Biochemist: The target is the Toprim domain of RecR, a recombination protein from Legionella pneumophila. The nanobody's site spans a strand and its neighboring helices and loops.

Target sequence: TLLCVVESPADVSAIEQSNSFQGKYFVLMGKISPLDGLGPDDIGLPKLKELIIREKIQEVILALSPSVESQTTIHFIHQLLKDETVNISQLAHGIP

Starting nanobody: QVQLVESGGGLVQPGGSLRLSCAASGSTSSIGSMGWYRQAPGKQRELVAHIFGRGIIYYADSVKGRFTISRDNAKNTVYLQMNSLKPEDTAVYYCNEDDDDDPDRVIMGPGGGGSWGQGTQVTVSS

How does it sit?

Structural biologist: Numbering each chain sequentially, the binder's CDR3 runs along target residues G23 to V27, with its aspartates near target K24 and R54. CDR2 covers target P9 and M29. All structures and outcomes here are computed, with no measurement to confirm them.

Biochemist: What does R105W in CDR3 do?

Structural biologist: It comes out behind in the prediction. Tryptophan keeps the backbone pairing with target V27 and reaches K47, but loses arginine's hydrogen bonds to the backbone of target V27, L28, D42 and I43, which may be the cost.

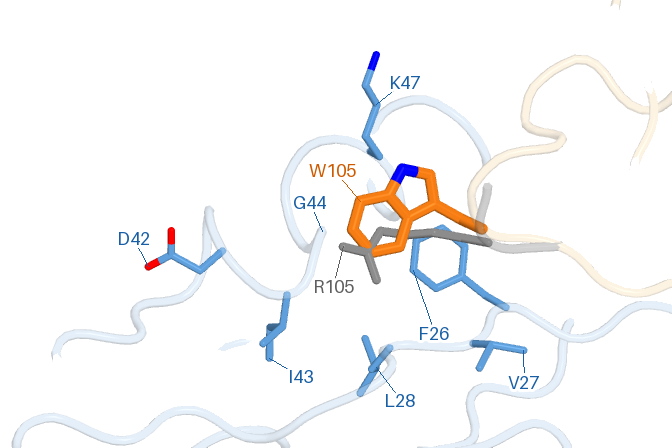
R105W near target F26, V27 and I43, with the old side chain gray, the new one orange and target residues blue. Only one of the repeated predictions is pictured each time, with dashes for its possible hydrogen bonds; some don't hold up in repeat predictions, and the text doesn't count them.

Biochemist: And G109A/P110A, further along CDR3?

Structural biologist: The calculation strongly disfavors it. Binder G109 pairs with the backbone of target G23, and P110 rests against target E16. The mutant has no reliable placement, so contacts cannot explain the result.

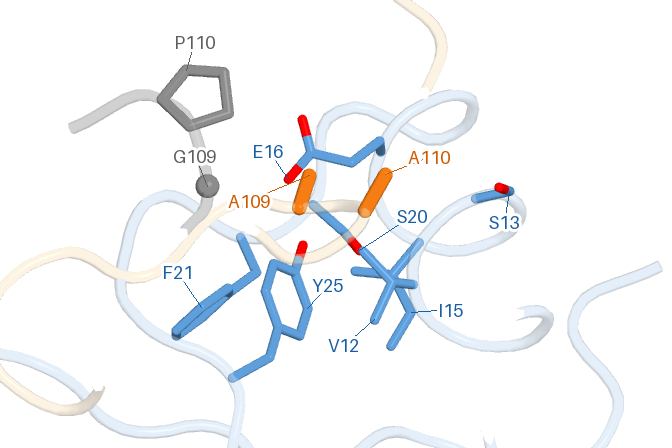
G109A/P110A laid onto the earlier pose, near target E16, F21 and Y25.

Biochemist: What about D100G/G112D?

Structural biologist: It falls far behind in the prediction, with no dependable pose. Binder D100's salt bridges to target K24 and R54 are removed, and a charge arrives where G112 grazes target G23. Either could matter.

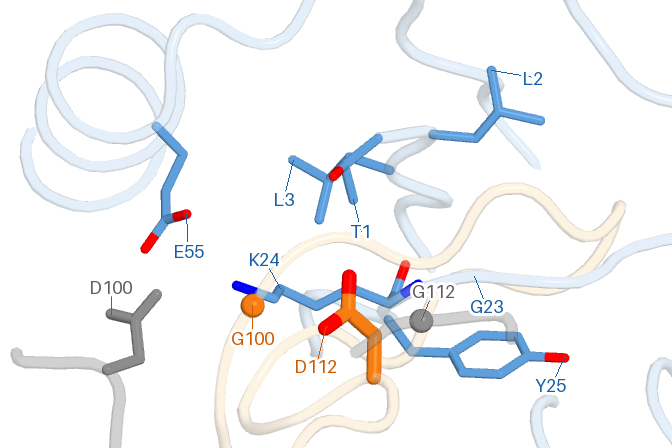
D100G/G112D laid onto the earlier pose, near target G23, K24 and E55.

Biochemist: How does F52Y/R105F fare?

Structural biologist: It is heavily disfavored, and its position is uncertain. A hydroxyl is added where binder F52 meets nonpolar target P9 and M29, while phenylalanine cannot supply R105's side-chain hydrogen bonds.

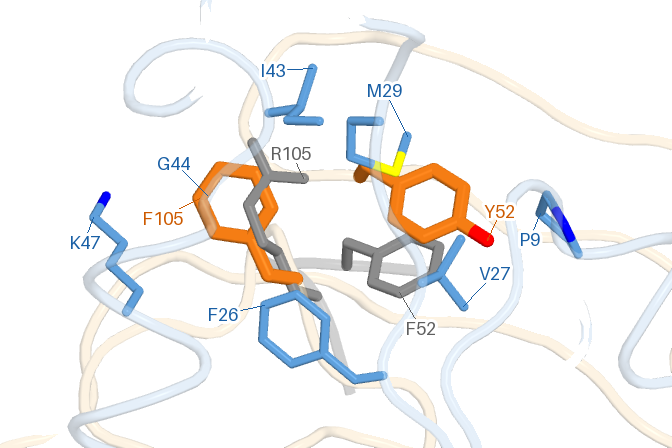
F52Y/R105F near target P9, F26 and M29.

Biochemist: And P110A alone?

Structural biologist: The calculation favors it, making it the best design so far. Proline only leans on target E16, whereas alanine's backbone hydrogen-bonds to it, probably through the amide hydrogen that proline lacks.

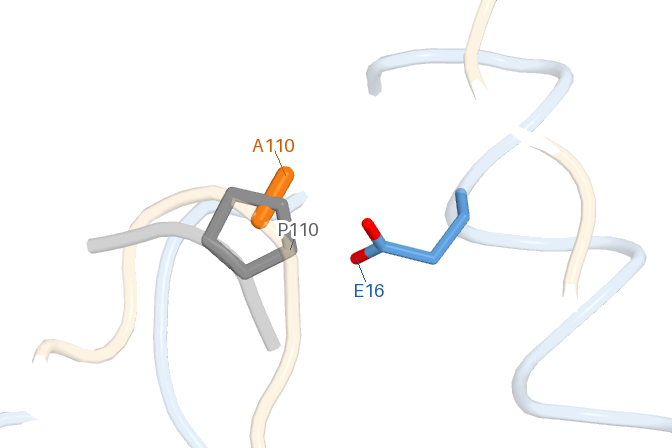
P110A beside target E16.

Biochemist: On that background, what does G109A/G112A do?

Structural biologist: It lands far behind in the prediction, without a trustworthy pose. Both glycines lie by target G23, and the loop may need their flexibility here. This is also the second setback involving G109A with A110.

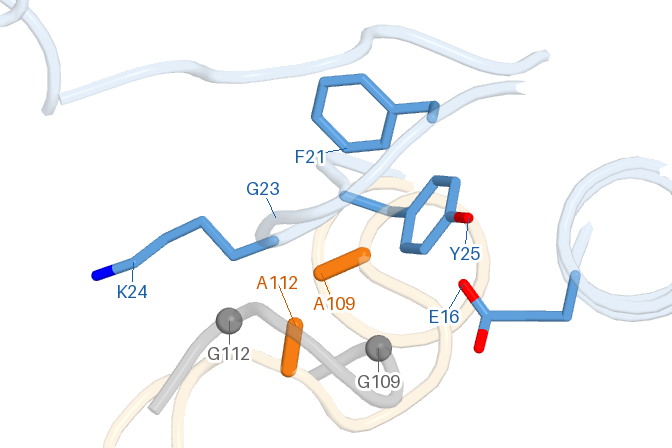
G109A/G112A laid onto the earlier pose, near target F21, G23 and K24.

Biochemist: What of D101E/D102Q/R105L?

Structural biologist: This is strongly disfavored and cannot be placed reliably. It lengthens binder D101, which forms a salt bridge with target R54, neutralizes the peripheral D102, and removes R105's side-chain hydrogen bonds. Their effects are inseparable.

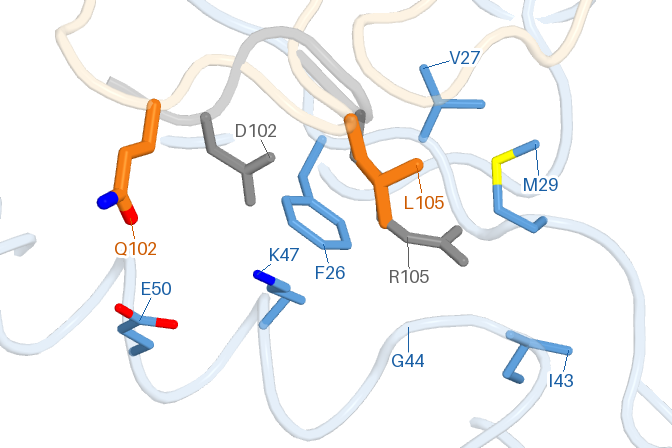
D102Q/R105L near target F26, I43 and K47.

Biochemist: And R105Y/M108P/G109A?

Structural biologist: It comes out ahead in the prediction, and all three changes are kept. Tyrosine gives up arginine's side-chain hydrogen bonds but lies against target F26, G44 and K47, still pairing with V27's backbone. Proline loses methionine's contact with target K24, though it may stiffen the loop. A109 keeps the bond to target G23 and adds contact with F21, Q22 and Y25. No single change earns the credit, but alanine evidently fits in this context.

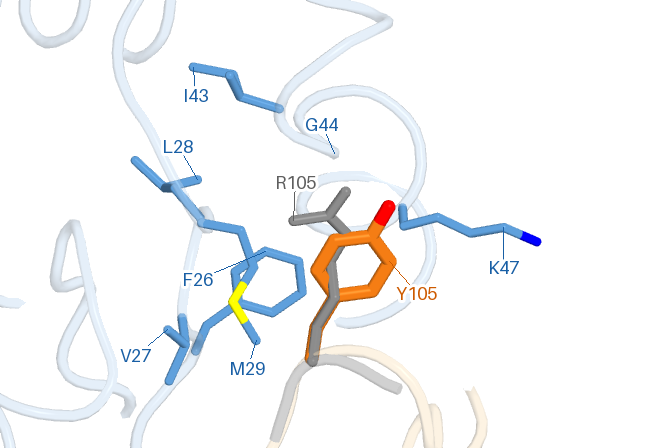
R105Y near target F26, G44 and K47.

Biochemist: What does S33A/Y58L, in CDR1 and CDR2, do?

Structural biologist: It is favored by the calculation and becomes the best design so far. Binder residue 33 makes no lasting contact either way. Leucine trades tyrosine's contact with target A10 and hydrogen bond to S13 for contact with V12, still touching P9. That plausibly suits this nonpolar patch. Binder F52 also reaches target V27 as I107 leaves it.

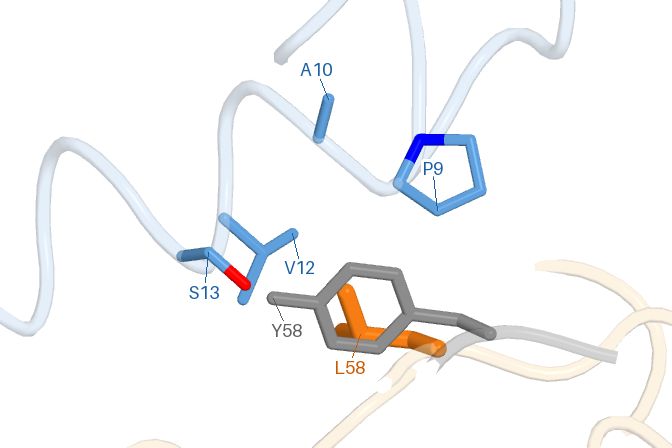
Y58L near target P9, V12 and S13.

Biochemist: Then L58F/D98F/D100N?

Structural biologist: The prediction puts it far behind. F58 touches target P9, A10 and S13 but misses V12. Binder D98's salt bridge to target K24 disappears, and neither F98 nor N100 holds a contact. Both losses may contribute.

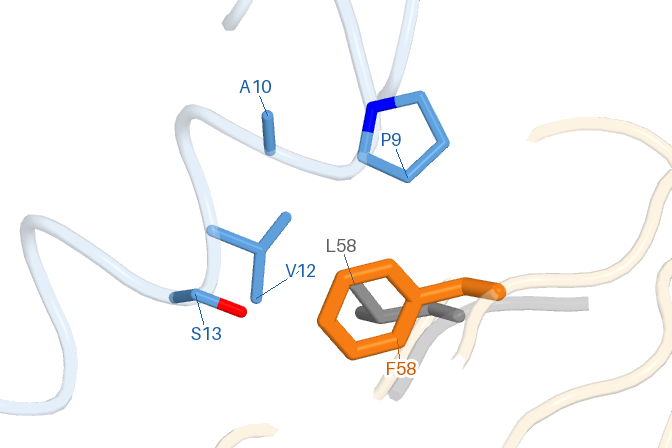
L58F near target P9, A10, V12 and S13.

Biochemist: How about Y105A/V106Y/G112Q?

Structural biologist: It is sharply disfavored, with no credible pose. Alanine removes the ring lying on target F26 and M29, and tyrosine may crowd the space V106 fills against target K24 and F26. Glutamine adds bulk near target F21.

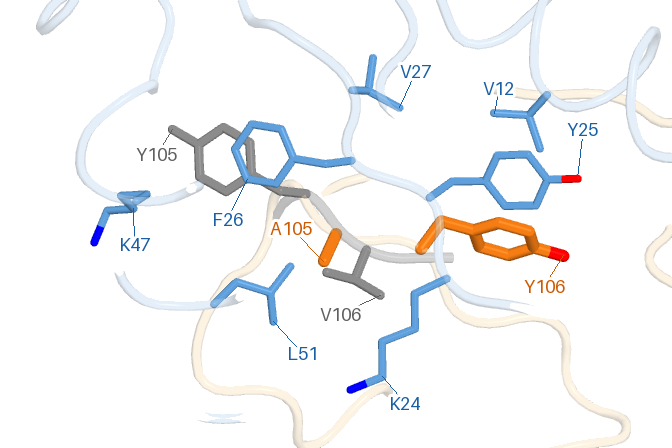
Y105A/V106Y near target K24, F26 and K47.

Biochemist: And Y105W?

Structural biologist: Tryptophan comes out behind in the prediction. It gains target L28 and I43 but loses M29. Having trailed both arginine and tyrosine, it may simply be the poorer shape for this spot.

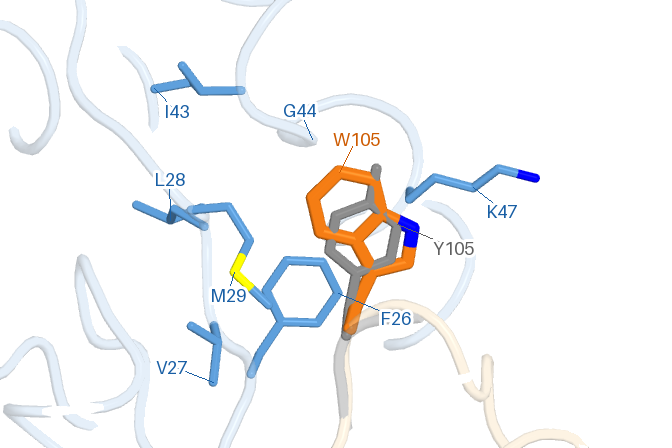
Y105W near target F26, L28, M29 and I43.

Biochemist: What if two starting residues return, with L58Y/A109G?

Structural biologist: The calculation disfavors that. Tyrosine regains its hydrogen bond to target S13 but loses V12. Glycine loses target F21 and the bond to G23. This supports the leucine and alanine together, without separating them.

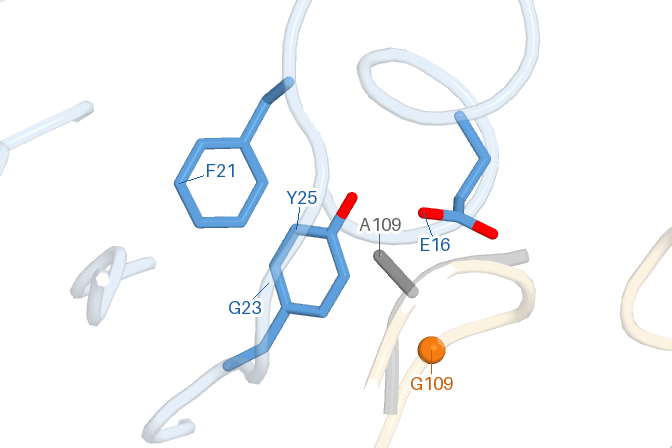
A109G near target F21, G23 and Y25.

Biochemist: And Y59T/P108Q?

Structural biologist: It comes out level in the prediction and is not kept. Binder residue 59 only brushes target S13 either way. Q108 adds a hydrogen bond to target G23's backbone, where proline makes slight contact, without evident net benefit.

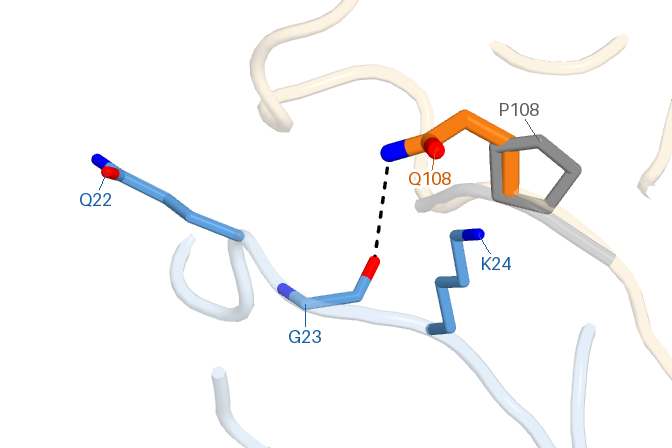
P108Q near target Q22, G23 and K24.

Biochemist: What does D98Y do?

Structural biologist: It is strongly disfavored by the calculation. Tyrosine still touches target K24 and hydrogen-bonds to it, but the salt bridge is gone, and a new one between binder D102 and target R54 does not compensate. This lone change suggests that the charge matters.

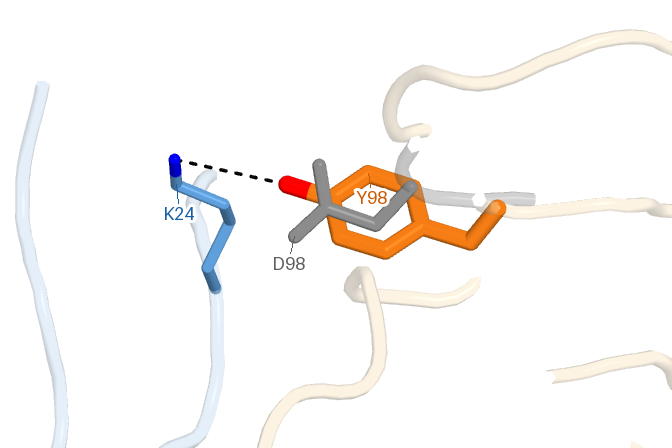
D98Y beside target K24.

Biochemist: And Y105F/V106L/A110D?

Structural biologist: It drops far behind in the prediction, with no settled pose. Binder residue 105 loses its hydroxyl, 106 grows beside target F26, and 110 brings a negative charge that target E16 could repel.

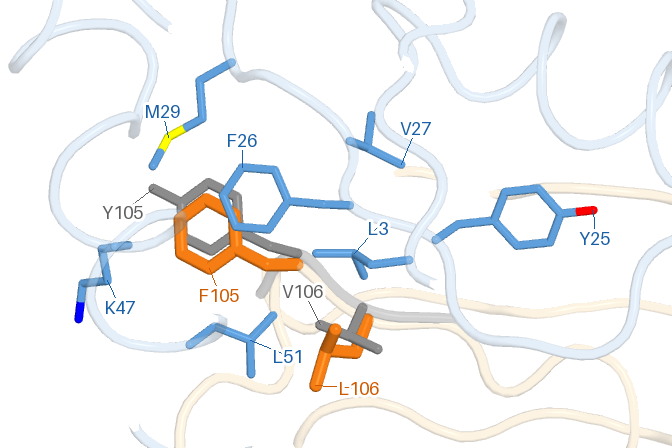
Y105F/V106L near target Y25, F26 and K47.

Biochemist: How does D98N/Y105Q/I107F fare?

Structural biologist: The calculation heavily disfavors it. N98 lets go of target K24, again consistent with a need for charge. Q105 hydrogen-bonds to the backbone of target V27 and I43 but loses G44 and K47. F107 keeps isoleucine's contacts with target V12 and Y25, while binder F52 loses target V27 and M29.

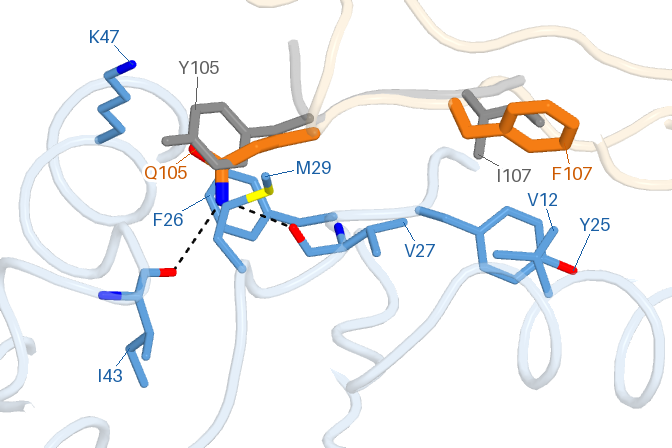
Y105Q/I107F near target V12, Y25, F26 and I43.

Biochemist: What about F52Y/Y59S/D101N?

Structural biologist: It is far behind in the prediction. Y52 retains target V27 but loses P9 and M29, and S59 stays marginal. Binder D101 bridges to target K24 in the best design so far, and asparagine loses that link. Escaping target E55's like charge evidently does not offset these losses.

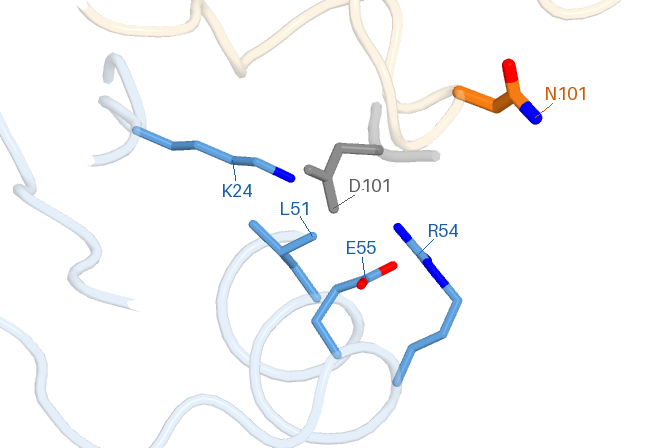
D101N near target K24, R54 and E55.

Biochemist: And Y105K?

Structural biologist: Lysine is strongly disfavored, and its pose is unreliable. It lacks both tyrosine's ring and arginine's flat, multiply hydrogen-bonding tip, so positive charge alone appears insufficient here.

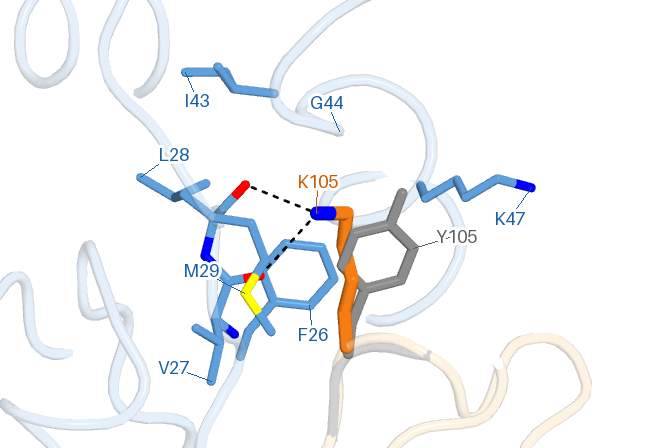
Y105K near target F26, M29 and K47.

Biochemist: Which design is best overall?

Structural biologist: The one carrying S33A/Y58L/R105Y/M108P/G109A/P110A. It is predicted to be far ahead of the start, with a confidently modelled interface.

Final nanobody: QVQLVESGGGLVQPGGSLRLSCAASGSTSSIGAMGWYRQAPGKQRELVAHIFGRGIILYADSVKGRFTISRDNAKNTVYLQMNSLKPEDTAVYYCNEDDDDDPDYVIPAAGGGGSWGQGTQVTVSS

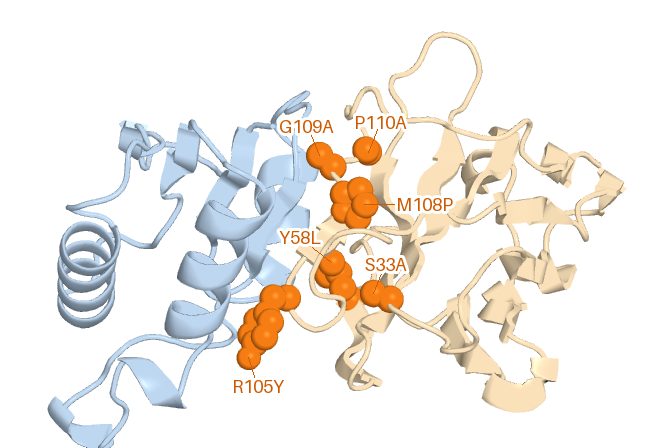
The whole final complex, with the target pale blue, the binder pale orange and changed side chains as orange spheres.

Biochemist: What does this target want from a binder?

Structural biologist: The predictions favor a CDR3 whose backbone at 105, 107 and 109 pairs with target V27, Y25 and G23. Along it, they favor tyrosine at 105 against target F26 and M29, alanine at 109 in this loop context, and a free backbone amide at 110 for target E16. Binder V106 and I107 supply nonpolar contact, though neither is varied alone.

They also favor negative charge facing target K24, most clearly at binder 98 and probably at 101. In CDR2, phenylalanine at 52 and leucine at 58 suit the nonpolar surface of target P9, V12, V27 and M29. Binder positions 59 and 108 look tolerant.

They argue against tryptophan or lysine at 105 and against neutralizing D98. Tyrosine at 52 and replacements for G112 are also suspect, though they only appear alongside other changes.